A tyrosine in a loop, flanked by a glycine and a phenylalanine, is the landmark of this binding site. It belongs to the target, the antitoxin YwqK of the YwqJK toxin-antitoxin module from Soonwooa, shown here as a sequence that may be just one domain. Every structure and outcome below is a prediction, with no laboratory measurement of affinity behind it.

Target: MKRLIFIFLILSFKSLAFAQKEHKRYYSNGKLEESGQFDANEKAVGEWKYYYEEGNIERIETYDGDKVFAQSFWKNGKKHQISTSQNGYFLGTSLSYYENGQPWSIKNFVNGSFDGMQKSFYSNGKLEYIGFYKKGMRVGKWEYFHENGKRSIVATYDNDKNLSTDWYRDDGTPWKKEKNDYSTDGKLTVYFEEYHLNGKLERTGSFFEGVEVGIWEYYDEKGKLIERKEK

Starting design, an 85-residue minibinder: MRLRVLKWFVRRGRLVLQVPVEGEVYRVAVPAEGVSPRTIERAVDAANVYVSALEEAKEEDPELEHDPDDVERDVEAILEAVLSE

That tyrosine is the target's Y89. A loop near the binder's N-terminus runs alongside it, making backbone hydrogen bonds to the target's G88, F90 and G112. Farther along, binder arginines meet target glutamates, and a binder helix reaches the target's W104 and K107. Each round makes replacements in the binder and compares the result with the working design, the best so far.

Round 1 replaces E with L at position 55, in the helix, where the glutamate hydrogen-bonds to the target's Y89. The variant ranks about the same, so E55 stays. Leucine only grazes Y89, while hydrogen bonds to the target's N111 and S113 appear elsewhere and some salt bridges disappear. The bond to the tyrosine seems dispensable.

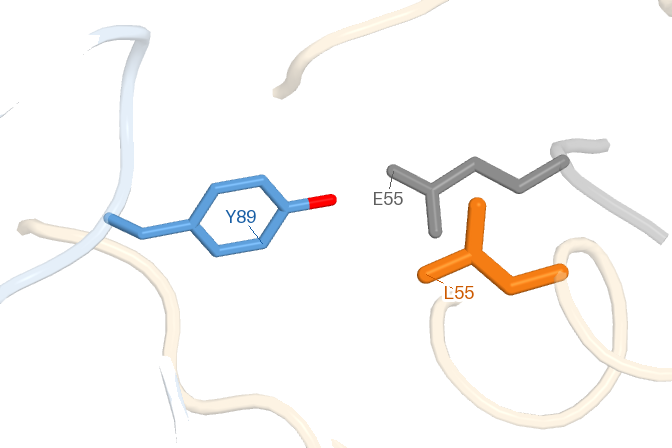
E to L at position 55 beside the target's Y89, with the old side chain gray, the new one orange and target residues blue. Dashes in these pictures mark polar contacts in a single prediction; the discussion ignores those that don't recur across predictions.

Round 2 changes P to L at position 20, a strand residue resting against the target's Y89. By the model, the variant is far less likely to bind. It cannot be placed on the target with confidence, so there are no new contacts to read. Proline's compact ring may fit the tyrosine, or shape the strand, in a way leucine cannot.

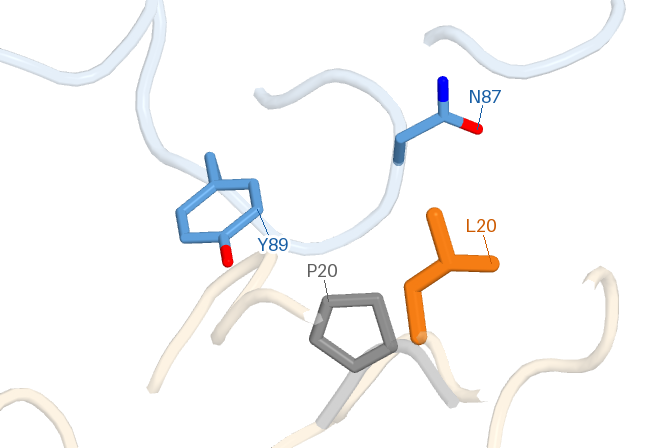
P to L at position 20, overlaid on the earlier pose, with the target's N87 and Y89.

Round 3 combines W to F at position 8 with V to L at position 10. The tryptophan lies against the target's F90, and the valine has no lasting contact. The pair is predicted to be harmless, though no improvement, and is not kept. F8 still meets F90, and L10 brushes the target's E58, so a smaller aromatic ring appears adequate at position 8.

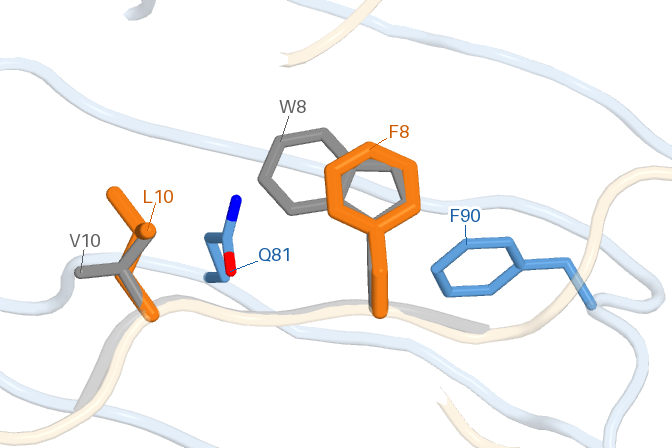
W to F at position 8 and V to L at position 10, with the target's Q81 and F90.

Round 4 tries E to W at position 24, whose glutamate forms a salt bridge with the target's K43. The ranking hardly moves, and E24 remains. Tryptophan leans on the same lysine, so either packing makes up for the charge pair or this contact matters little.

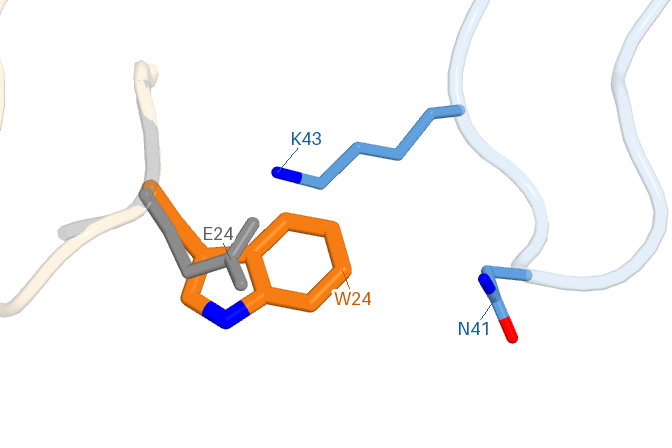
E to W at position 24, with the target's N41 and K43.

Round 5 pairs F to Y at position 9 with H to L at position 66. The phenylalanine sits against the target's R59, while the loop histidine has no consistent target contact. Together they are expected to help, and both enter the working design. Y9 keeps the R59 contact, and L66 makes no regular contact either. Elsewhere, the binder's L3 and R4 gain hydrogen bonds to the target's S113 and N111, and its R27 loses a salt bridge. Neither replacement is tested alone, so the credit cannot be assigned.

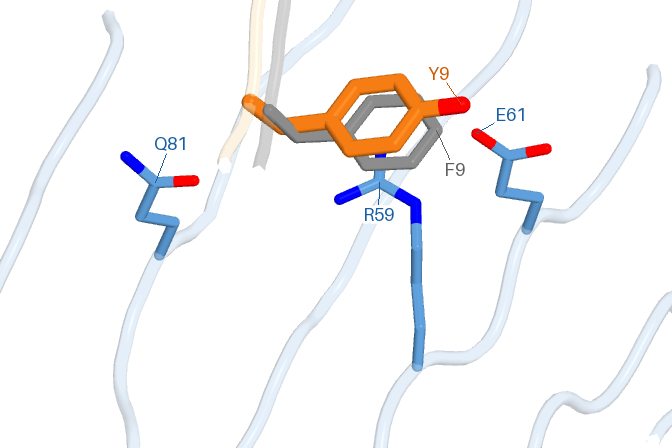
F to Y at position 9, with the target's R59, E61 and Q81.

Round 6 turns K to A at position 7. This lysine lies against the target's S85 and F90, hydrogen-bonds to S85 and forms a salt bridge with E61, despite the like charge of nearby R59. Its backbone bonds to the target's G88. The replacement is predicted to be very harmful and is dropped. No reliable pose emerges, probably because a methyl group offers neither lysine's long packing surface nor its charged tip.

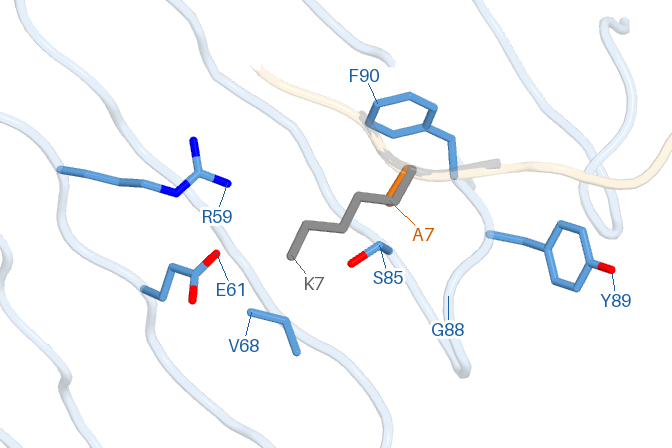
K to A at position 7, overlaid on the earlier pose, with the target's R59, E61, V68, S85, G88, Y89 and F90.

Round 7 swaps R to I at position 12. The loop arginine makes a salt bridge with the target's E33 and a backbone hydrogen bond to E58, and it lies near the target's positively charged R25. The variant ranks far worse, so R12 stays. The model finds no convincing placement, which suggests that a branched hydrocarbon suits this charged patch poorly.

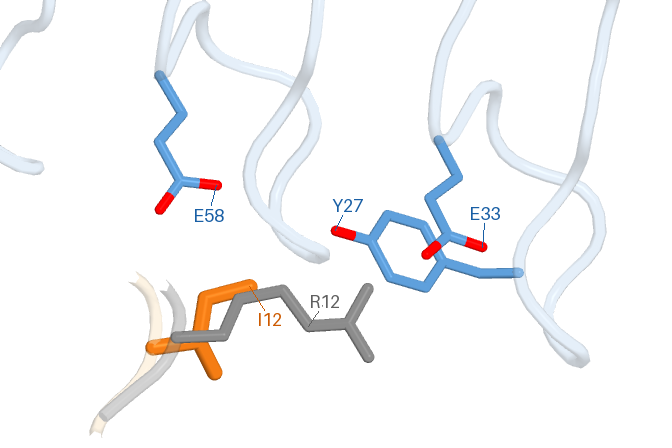
R to I at position 12, overlaid on the earlier pose, with the target's Y27, E33 and E58.

Round 8 makes L to K at position 3, where the binder's backbone hydrogen-bonds to the target's S113. This is expected neither to help nor to hurt, and leucine is retained. Lysine keeps the bond, as one might expect for a main-chain contact, although the binder's R4 loses its bond to the target's N111.

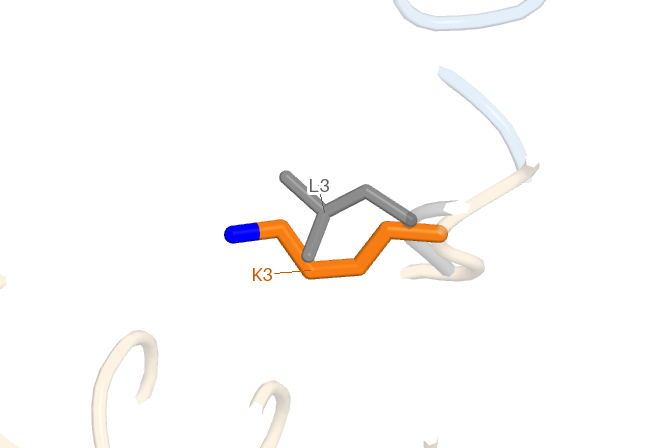

Y to R at position 9 is the replacement in round 9, at the ring that rests on the target's R59. The model makes this variant less likely to bind, and Y9 stays. The pose shifts: arginine forms salt bridges with the target's E33 and E58 and a hydrogen bond to Y27, while the binder's N-terminal contacts rearrange. A positive charge may be pushed away from R59 and drawn to the glutamates, and the new salt bridges apparently do not repay the disturbance.



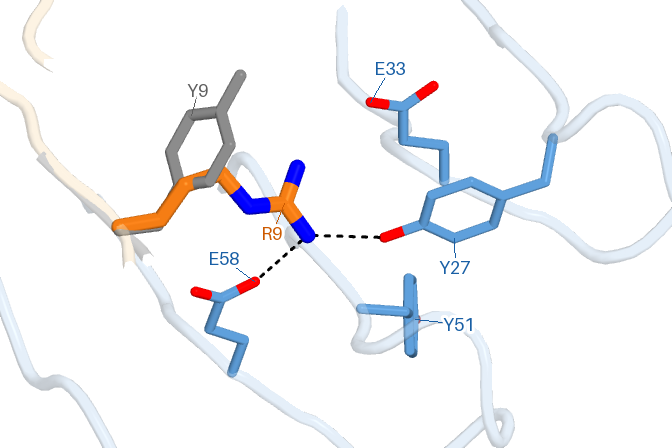
Y to R at position 9, with the old binder overlaid on the new pose and the target's Y27, E33, Y51 and E58.

Round 10 changes Q to R at position 18, a strand residue just grazing the target's G88. The variant ranks better and becomes the working design. Arginine lightly touches the target's G88 and E61, and the binder's K7 loses its bond to S85. A positive charge near E61 may be favorable, but no salt bridge forms, and the contacts do not clearly explain the gain.

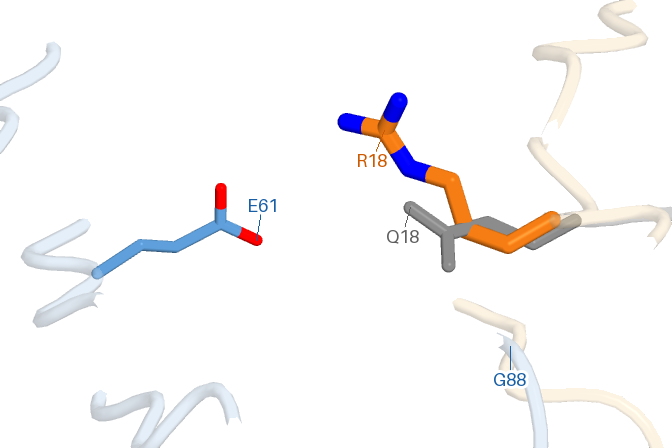
Q to R at position 18, with the target's E61 and G88.

Round 11 takes L to A at position 6, where the leucine is pressed against the target's Y89. This is expected to hurt badly, so L6 stays. Alanine only skims the target's G88, Y89 and F90, and the binder's V25 loses its contact with N87. The tyrosine's broad face probably needs a larger nonpolar partner.

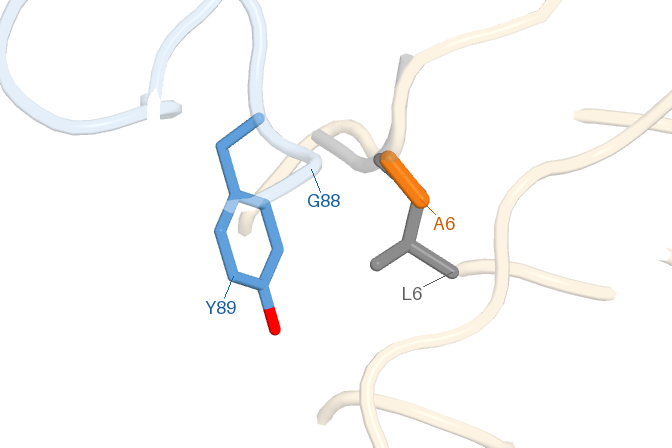
L to A at position 6, with the target's G88 and Y89.

Round 12 tries R to W at position 12, which holds the salt bridge to the target's E33. By the model, binding becomes far less likely, and the arginine is kept. No trustworthy pose results. Since isoleucine and tryptophan differ greatly in shape, the lost positive charge is the likeliest common cause.

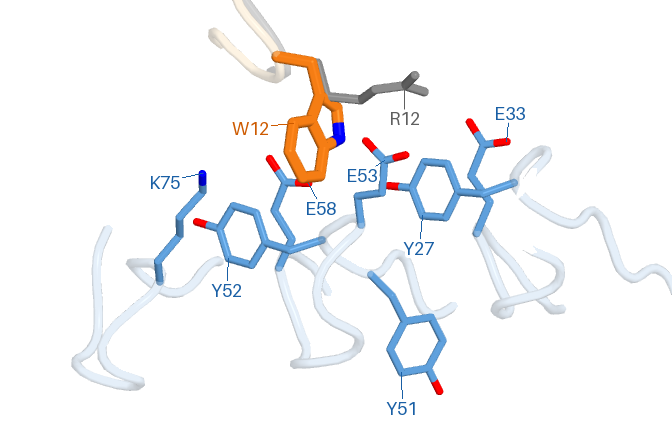
R to W at position 12, overlaid on the earlier pose, with the target's Y27, E33, Y51, Y52, E53, E58 and K75.

Round 13 replaces V with G at position 5. The valine nestles among the target's F90, F109 and F114, and its backbone bonds to F90 and G112. The replacement is predicted to be strongly helpful and joins the working design. Glycine keeps both backbone bonds. The binder's L3 now lies against the target's F114 and pairs with its backbone, giving up the bond to S113, while the binder's R2 settles on S113. Removing the side chain seems to let this stretch of chain sit closer to the target.

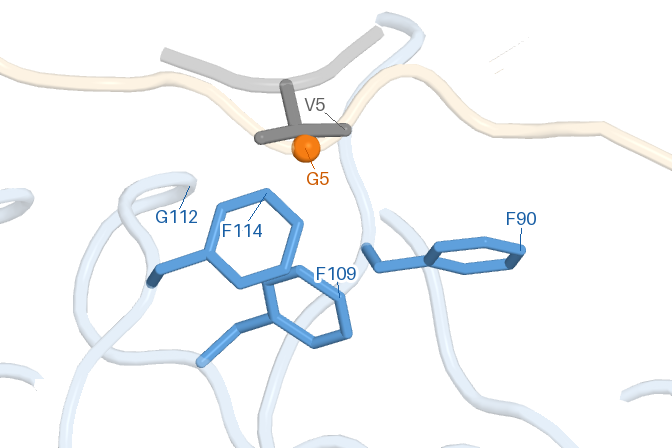
V to G at position 5, with the target's F90, F109, G112 and F114.

Round 14 makes G to T at position 5, where glycine holds the target's F90 and G112 through its backbone alone. The variant ranks far worse, so G5 remains. Threonine keeps those bonds and touches F90 and F109, but the new R2 and L3 contacts vanish. Threonine is branched like valine, and both appear to prop the neighboring chain away from F114.

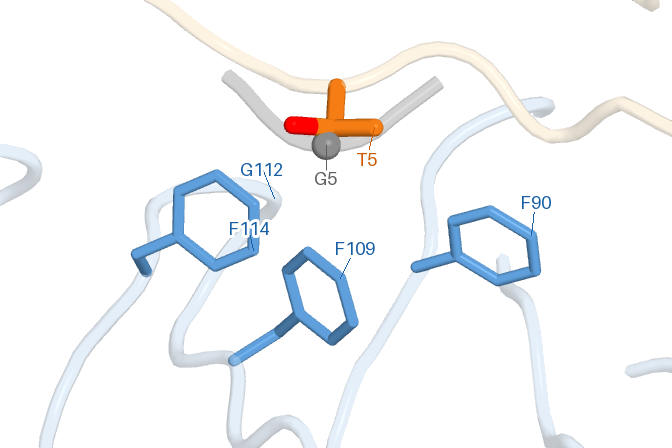
G to T at position 5, with the target's F90, F109, G112 and F114.

Round 15 changes I to L at position 40, a helix residue lying against the target's W104. It is predicted to make little difference, and I40 stays. Leucine meets the same ring, which seems to accept either nonpolar shape.

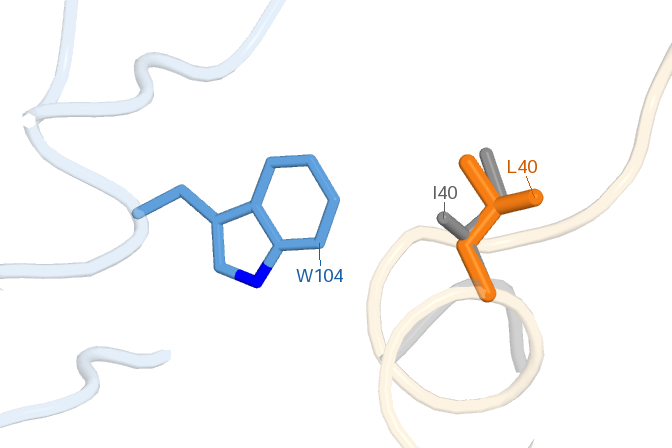
I to L at position 40, with the target's W104.

The overall best is the design from round 13, carrying G5, Y9, R18 and L66. It ranks far better than the start, and its interface is modelled with confidence.

Final design: MRLRGLKWYVRRGRLVLRVPVEGEVYRVAVPAEGVSPRTIERAVDAANVYVSALEEAKEEDPELELDPDDVERDVEAILEAVLSE

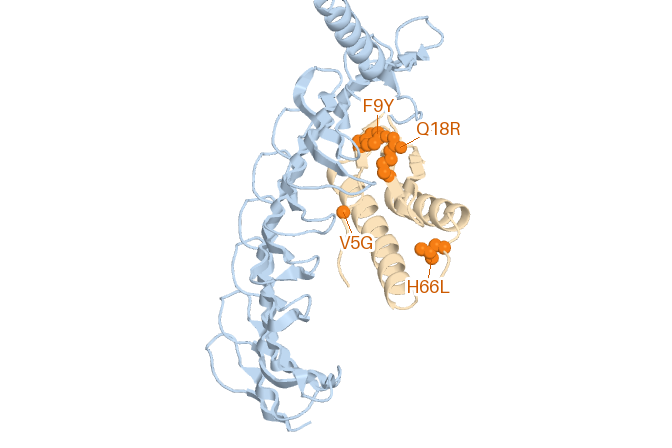
The whole final complex, with the target pale blue, the binder pale orange and side chains that differ from the start as orange spheres.

For this target, the predictions favor a binder whose N-terminal backbone pairs closely with the target's G88, F90, G112 and F114. Glycine at binder position 5 serves this better than a branched side chain. The target's Y89 wants nonpolar cover from the binder's L6 and P20, so avoid shrinking the first or putting leucine at the second. Long, positive side chains suit position 7, facing the target's E61, and position 12, facing E33, and arginine is also favored at 18. At position 9, beside the target's R59, keep an aromatic ring and avoid arginine. Positions 3, 8, 10, 24, 40 and 55 tolerate the replacements tried, without a predicted gain.